# Redesigning a minibinder against azurin

The starting design was a 70-residue helical minibinder set against azurin, a small copper-binding protein, here from a Bacteroidota bacterium. All the structures and effects described below were predicted by computer, and none was tested in an experiment.

Target sequence: MDDGVRTIEIFGTDDMRFAVAEAGEGLATEGMSKGYMILTAIEAAPGEELRITLNTESMLPATAMSHNWALLALGTDTDGFARASITARENGYISPDYADQVIAHTAMLGAGQTDTITFTVPSEPGEYDYICSFPGHYAGGMVGKLIVQ

Starting binder sequence: SEEEEKLLKKRKLIEILKDFKEYIKEKIKEKIEKAKSGEMSKEIAKDQIKQLLDFYEKVKNYIVKEVKKN

Backbone model:
């Protein structure tokens, strides 16, 4: 779909990384994961419309390996969010206690599943955390930054 | 054949488990070192290590069960 909305296609991998197939404007990458470039940051302008497509690539069942992409408000206790979300399976591993601090999130995706979300980049400049909240994945390093400037 | 495909799948799963084990060990070492240096609190490090071990157990339990199927 080419409606002029900036779209970033992200892959969630079995070694718990967010990754992209191609370098692109405003994307910071470091190293490789399963043939993809590991995504460490996304640069965006305040108020920009941004589309995120997440694909989960896995040989494991959804109960053992799933991924989402969850963007948190500036200043959120990310360690606490990830911890609290472990027991929130019925809410896609998004803790209801943090609902007001989640700006946007994909569904929790098992192998071969895809989800696309569109959201407005926050107006306040800063480095916003995004993570995968599937139990253990944030602790395993599945985290990056949305840099708003 | 069907039997050869089942054996190949089991071999792939065993390799995945080996890779997972090494990856999890590396991450645990990183948390321990960050706690020693003061970069991460010992309480947060312990919690994240538990998260990693619990996750590893989920992956291991699936693979072991799958490899034991006839």
């Amino acid at each position: 779909m080419d409606d002029g909305v900036r779209t970033i296609e992200i892959f969630g991998t079995d070694d718990m990384r967010f990754a992209v197939a191609e370098a692109g404007e405003g994307l910071a990458t470091e190293g490789m994961s399963k043939g993809y470039m590991i995504l460490t940051a996304i640069e965006a302008a305040p108020g920009e419309e941004l589309r995120i497509t997440l694909n989960t690539e896995s040989m494991l069942p959804a109960t053992a390996m799933s991924h989402n992409w969850a963007l948190l408000a500036l200043g959120t206790d990310t360690d606490g969010f990830a911890r609290a979300s472990i027991t929130a399976r019925e809410n896609g591993y998004i803790s209801p206690d943090y609902a007001d601090q989640v700006i946007a999130h994909t569904a929790m995706l098992g192998a071969g599943q895809t989800d696309t979300i569109t959201f407005t980049v926050p107006s306040e400049p800063g480095e916003y955390d995004y993570i995968c909240s599937f139990p253990g994945h944030y602790a395993g390093g599945m985290v990056g930054k949305l840099i708003v400037q | 054949s069907e039997e050869e495909e089942k054996l190949l799948k089991k071999r792939k799963l065993i390799e995945i488990l080996k890779d997972f084990k090494e990856y999890i060990k590396e991450k645990i070492k990183e948390k321990i070192e960050k706690a020693k240096s003061g970069e991460m609190s010992k309480e947060i490090a312990k919690d994240q290590i538990k998260q990693l071990l619990d996750f590893y157990e989920k992956v291991k339990n699936y693979i072991v069960k799958e490899v034991k199927k006839n």

The binder laid two helices across the target. At one end, binder K12, I16, V59, Y62 and I63 gathered around a hydrophobic target loop made of M59, L60 and P61. In the middle, binder F55 sat among target M16, M65, F134 and H137, while binder Y23 touched target M16 and hydrogen-bonded to R17 and the G140 backbone. Binder K27 lay near those last two residues. Farther along, binder K31, Q48, Q51 and L52 surrounded target A139, and binder D47 and Q48 reached R83 and D79, respectively, on a target helix.

Each candidate was made from the working design, meaning the best one so far, and compared with it. Replacements always refer to binder positions.

1. L13Q+K27S likely made a much looser binder than the starting design. L13 had only grazed target L60, whereas the glutamine rested against it and hydrogen-bonded to the target M59 backbone. The serine removed a positive charge near target R17 but gave up most of the contact with G140. Neither the new hydrogen bond nor the relief of repulsion appeared to cover the cost, which could have come from either replacement.

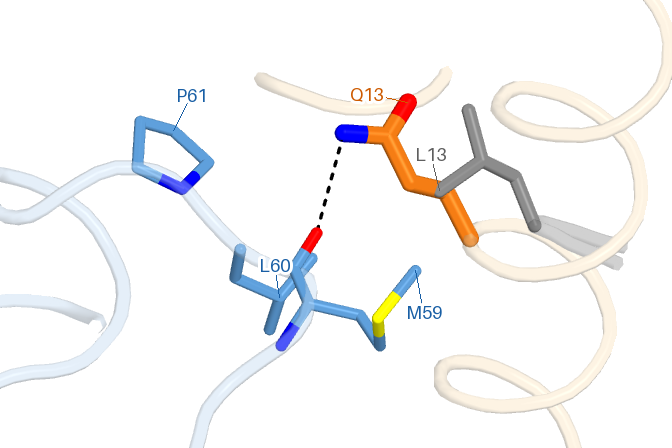
L13Q beside target M59, L60 and P61, with the old side chain in gray, the new one in orange and target residues in blue. Here and below, any dashes link polar atoms that lie close in one sampled model; only those that persist from model to model count as bonds in the text.

2. Relative to the working design, K31A seemed in the model to strongly disfavor complex formation. The lysine, on the first helix, had leaned on target A139 and hydrogen-bonded to its backbone. Alanine kept no lasting contact with the target, probably because it is too short and has no side-chain donor.

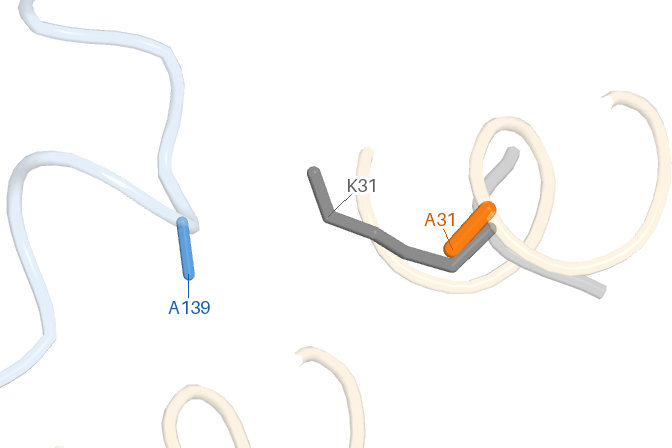
K31A shown with target A139.

3. With L13F+L52H, predicted affinity fell sharply. The leucines had been at separate parts of the interface, L13 brushing target L60 and L52 lying against target A139. The candidate could not be placed reliably on azurin, so there were no new contacts to explain the result.

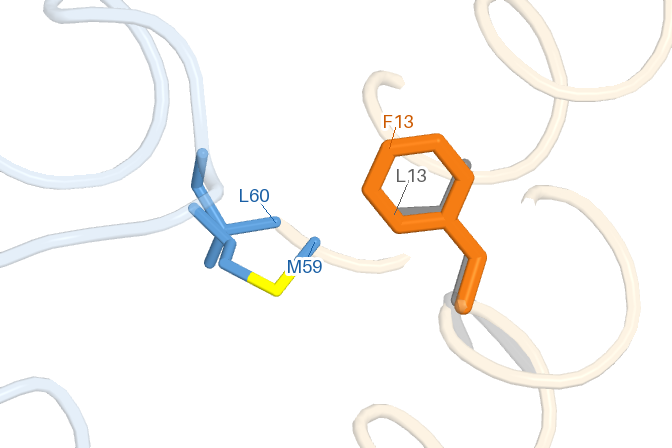
L13F near target M59 and L60, overlaid on the working design's pose.

4. With L52F+V59T, the binder was expected to bind far less tightly. Both positions are on the second helix, where L52 had met target A139 and V59 had met target L60. No dependable binding arrangement emerged. Extra bulk at the first site or a polar hydroxyl at the second might have disturbed these hydrophobic contacts.

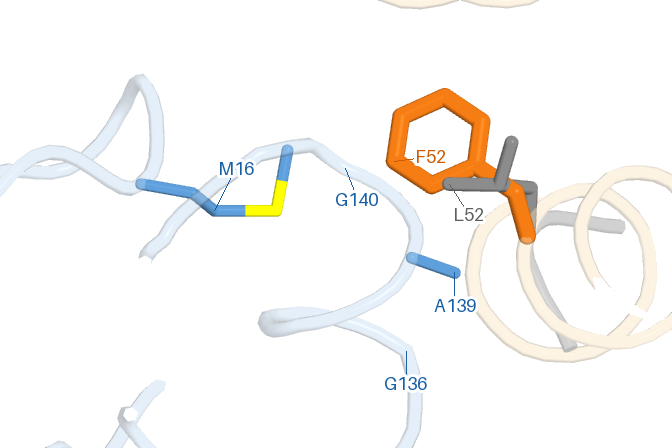
L52F with target M16, G136, A139 and G140.

5. The predicted effect of Y23E+K31M was highly unfavorable for binding. Glutamate removed the tyrosine that had touched target M16 and hydrogen-bonded to R17 and G140, while methionine removed the donor to the target A139 backbone. An acid near target R17 might look attractive, but the modelled complex was too uncertain to show any salt bridge.

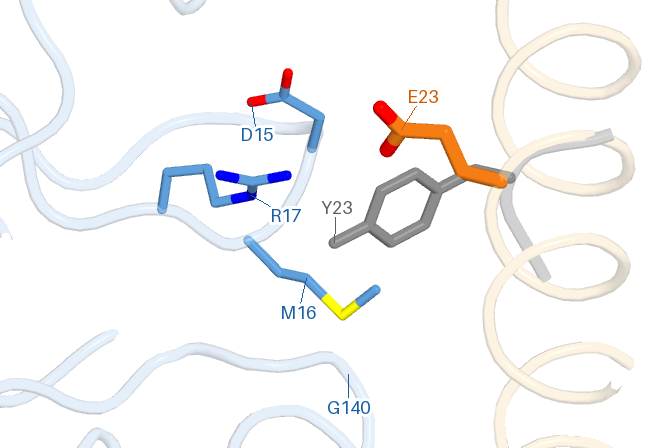
Y23E superimposed on the working design's pose, with target D15, M16, R17 and G140.

6. K31M alone likely made the binder much looser. Methionine still lay against target A139 but could not hydrogen-bond to its backbone, and binder K27 was no longer close to the like charge of target R17. Since preserving the packing did not rescue the position, the lysine's hydrogen bond looked like the important feature missing from both methionine and alanine.

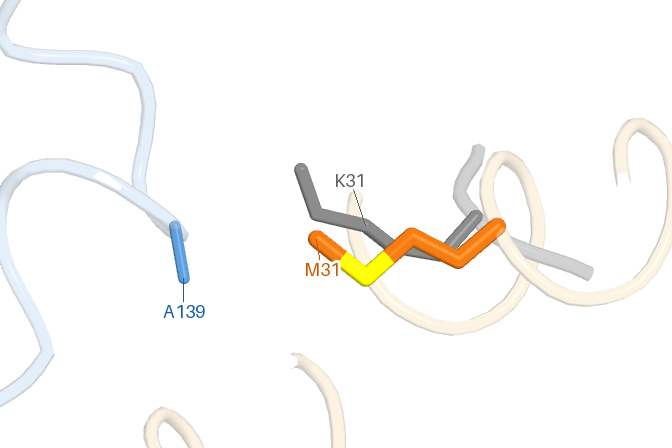
K31M next to target A139.

7. Q48A+I63K was predicted to weigh heavily against complex formation. Q48 had hydrogen-bonded to target D79 and pressed against A139, and alanine kept only a faint touch on the latter. At the other end of the interface, lysine lost the hydrophobic contact that I63 had made with target L60. Either loss could have mattered.

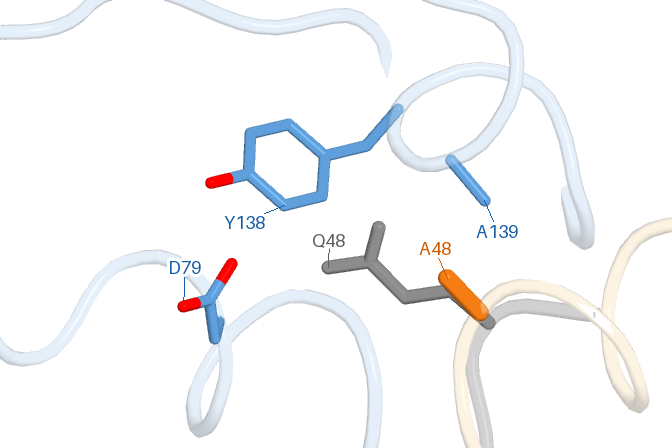
Q48A with target D79, Y138 and A139.

8. With L52F alone, computed affinity dropped steeply. The ring kept the leucine's contact with target A139 and extended to G140, while binder K27 lost its own contact with that glycine. The larger side chain may have crowded a spot where the binder already came close to the target backbone. This replacement could have been enough to account for candidate 4.

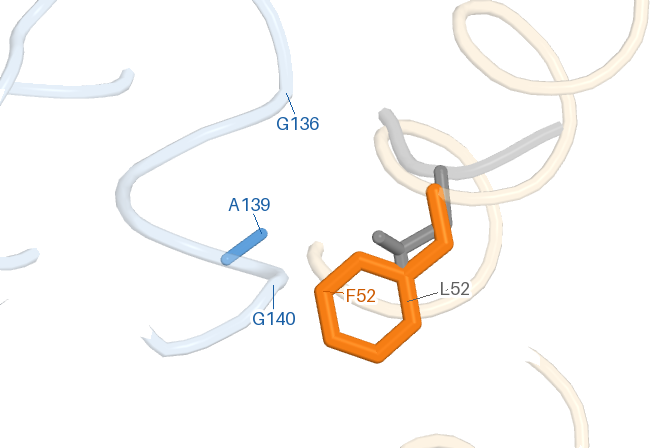
L52F beside target G136, A139 and G140.

9. With I44L+Y62W, the binder was expected to bind more tightly, and this candidate became the working design. Leucine settled against target D79, which isoleucine had only skimmed. Tryptophan covered target L60 and P61 as tyrosine had, though with a broader ring. Binder Y23 meanwhile lost its hydrogen bond to target R17. Better packing at either end of the second helix's contact surface could explain the gain, but the two replacements could not be separated here.

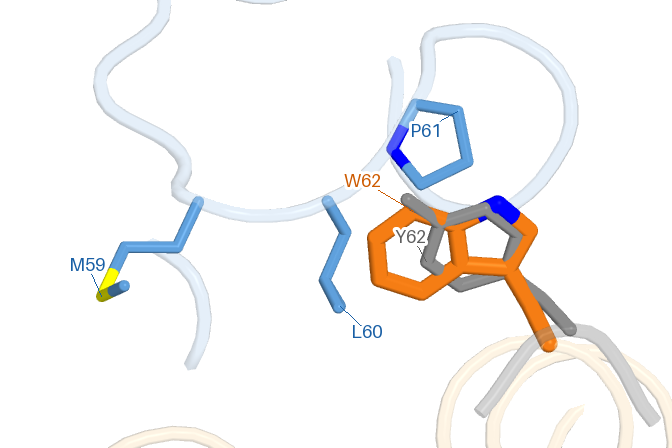
Y62W with target M59, L60 and P61.

10. The modelled effect of Q48N on the new working design was unfavorable for binding. Asparagine carries the same amide as glutamine on a chain one carbon shorter. It stayed against target A139 but lost the hydrogen bond to D79, suggesting that reach mattered. A new contact between binder K58 and target A64 did not make up the difference.

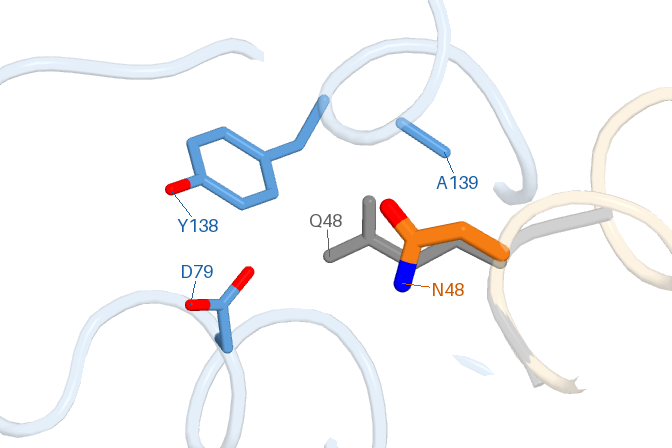
Q48N near target D79, Y138 and A139.

11. F55Y+I63F likely produced a far looser binder. F55 had nestled among target M16, M65, F134 and H137, and I63 had rested on target L60. The candidate had no trustworthy placement, so the cause remained open. Burying a hydroxyl in a largely hydrophobic site is often costly, though the bulkier ring at position 63 could also have been responsible.

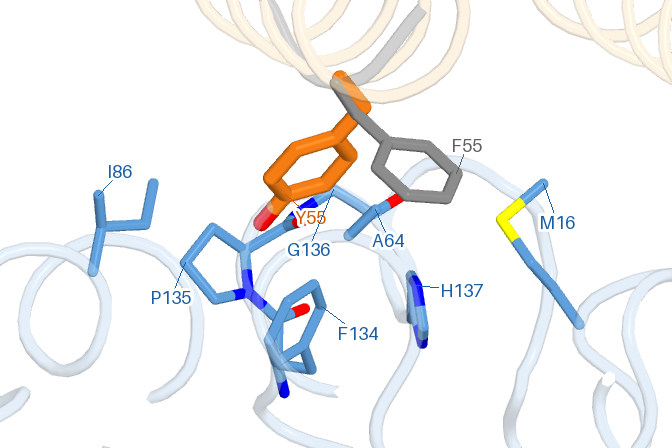
F55Y laid onto the working design's pose, among target residues including M16, F134, P135 and H137.

12. K31F seemed, by prediction, to disfavor complex formation. The ring scarcely reached target A139 and offered no hydrogen bond to its backbone, and binder Q48 also lost its bond to target D79. Elsewhere, binder F20 gained contacts with target D14, L60 and M65, and binder K27 was no longer near target R17. The binder may have shifted, recovering only part of what the lysine had supplied.

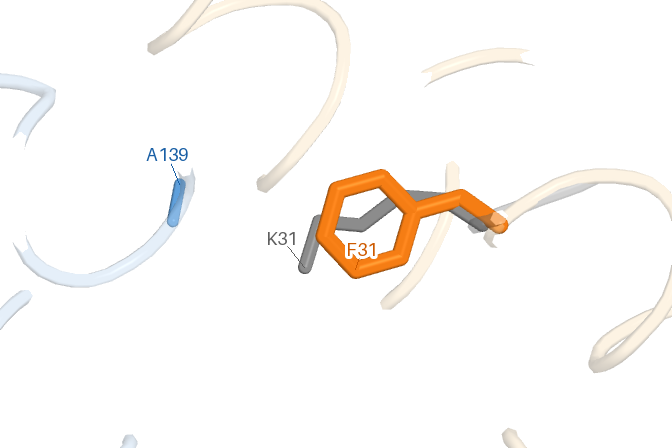
K31F alongside target A139.

13. With D47E+Q48R, predicted affinity fell a long way. In the working design, D47 had lain against target R83 and Q48 had hydrogen-bonded to target D79. On paper, each new side chain had an oppositely charged partner available, yet the model found no convincing way to seat the binder. Matching charges evidently did not guarantee a fit.

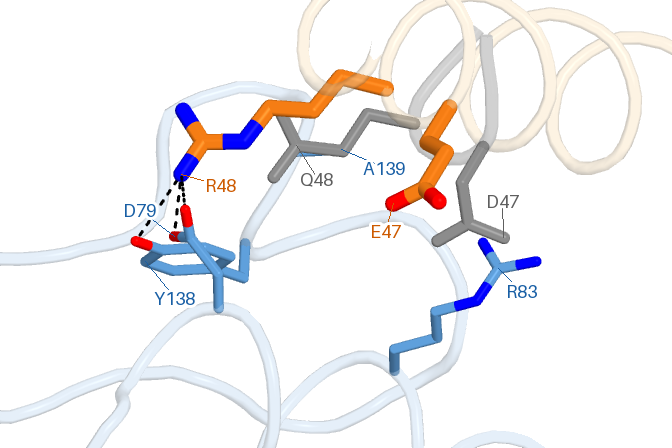
D47E+Q48R with target D79, R83, Y138 and A139.

14. With I16F, tighter binding was expected, and the replacement joined I44L+Y62W in the working design. Isoleucine had touched only target M59, while phenylalanine spread across D14, M59 and L60, plausibly filling spare room beside the hydrophobic loop. Binder Y23 moved against target D15 and switched its backbone hydrogen bond from G140 to that residue. Binder K58 also gained contact with target A64, while binder K12 let go of target M59.

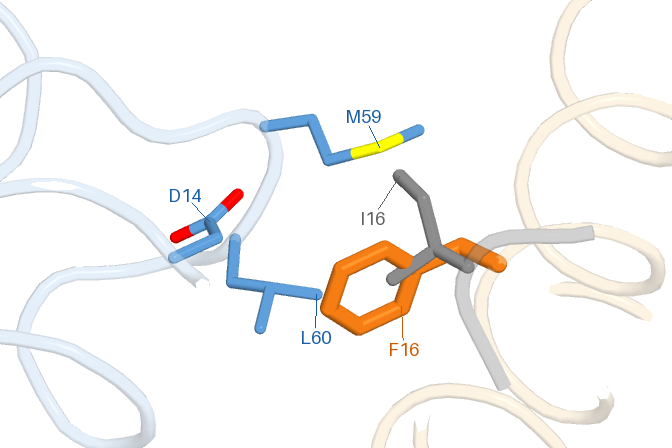
I16F beside target D14, M59 and L60.

15. The computed effect of L44E+F55W was strongly unfavorable for binding. L44 had rested against target D79, so glutamate risked placing two negative charges together. Tryptophan may have been too large for the site that F55 occupied around target M16 and F134. Both explanations stayed tentative because the binder's position could not be established.

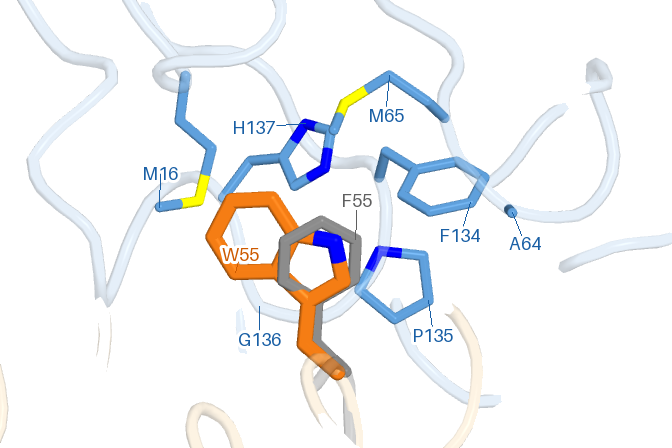
F55W overlaid on the working design's pose, with target residues including M16, M65, F134 and H137.

16. K31R+L52M likely made a looser binder than the working design. Arginine preserved the hydrogen bond to the target A139 backbone but not the lysine's close packing. Methionine reached both target A139 and G140, and binder K27 lost contact with G140, as it had with L52F. Binder Y23 also left target D15 to bond with G140 again. Crowding near the glycine was one possible cause, and a poorer fit at position 31 was another.

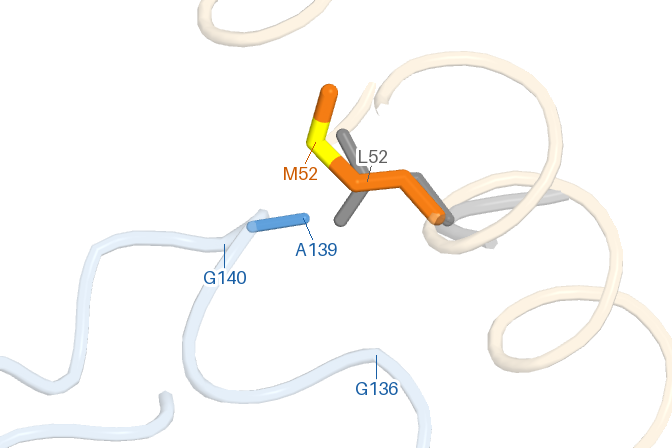
L52M with target G136, A139 and G140.

17. W62Y seemed to leave predicted complex formation about unchanged, and the working design kept its tryptophan. The restored tyrosine covered the same target residues, L60 and P61, so either aromatic ring appeared adequate. This hinted that I44L had contributed the gain in candidate 9, although it was never tried alone and I16F had since been added.

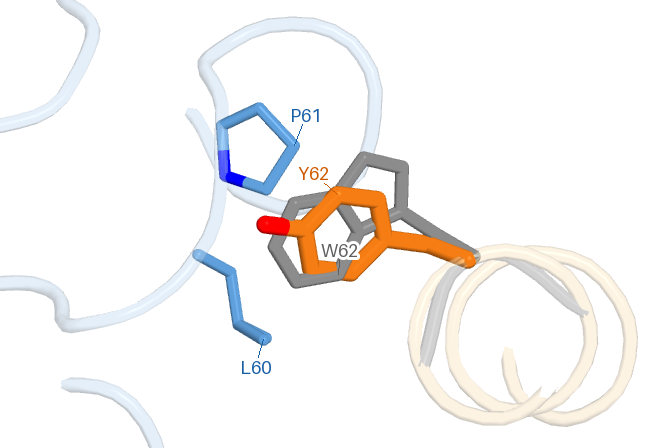
W62Y next to target L60 and P61.

18. With L13F+K27L, modelled affinity fell markedly. By this stage L13 lay against target M59, and K27 still touched target G140 near R17. Leucine would have removed that pairing of like charges, but no credible complex emerged to show the consequences. L13F had also been part of candidate 3, which made it a suspect without isolating it.

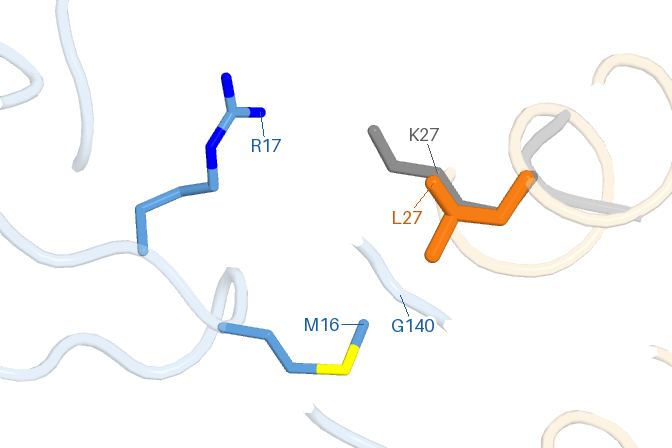
K27L superimposed on the working design's pose, near target M16, R17 and G140.

19. With Q48R alone, the binder was expected to bind much less tightly. Arginine exchanged the glutamine's hydrogen bond for a salt bridge with target D79 and touched Y138 as well as A139. It also brought positive charge close to target R83, while binder K27 and K31 lost their packing against target G140 and A139, respectively. Repulsion and displaced neighbors probably outweighed the salt bridge.

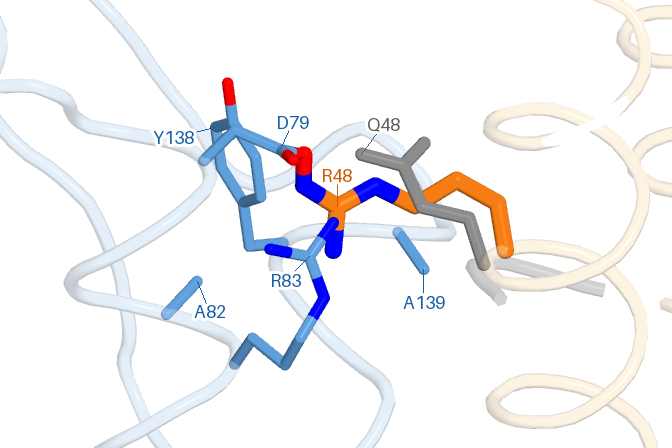
Q48R among target D79, A82, R83, Y138 and A139.

The best design overall was candidate 14, which carried I16F+I44L+Y62W and was predicted to bind far better than the starting design.

Final binder sequence: SEEEEKLLKKRKLIEFLKDFKEYIKEKIKEKIEKAKSGEMSKELAKDQIKQLLDFYEKVKNWIVKEVKKN

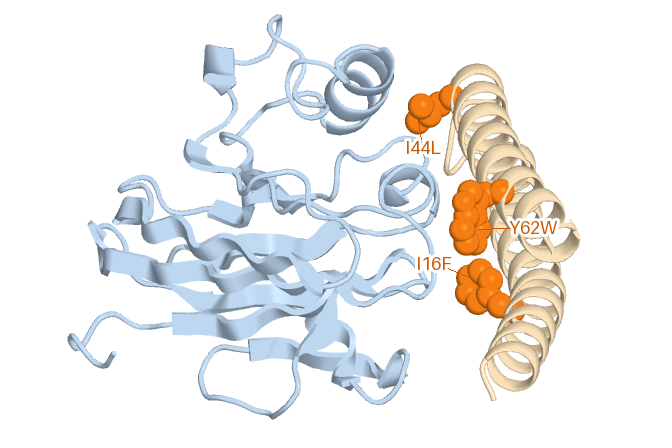
The whole final complex, with azurin in pale blue, the binder in pale orange and the side chains of I16F, I44L and Y62W as orange spheres.

For this face of azurin, the predictions favored hydrophobic cover over the target loop from M59 to P61. Phenylalanine at binder position 16 was the one improvement shown in isolation. Either tryptophan or tyrosine served at 62, with the aliphatic L13, V59 and I63 completing the patch. In the center, the favored design kept binder F55 among the target's methionines and aromatic rings, and binder Y23 against target D15 and M16, although those two positions were only ever changed alongside others.

Around target A139 and G140, the predictions favored a close fit over added bulk. That meant lysine at binder position 31, to both pack and donate a backbone hydrogen bond, and leucine at 52. Facing target D79, they favored a neutral glutamine at 48, long enough to hydrogen-bond, and probably leucine at 44, with binder D47 paired to target R83. The things to avoid were removing the donor at 31, putting a ring at 52, and making 48 either shorter or a long, positively charged arginine. A new hydrogen bond or salt bridge was no assurance of better predicted binding when existing contacts were lost along the way.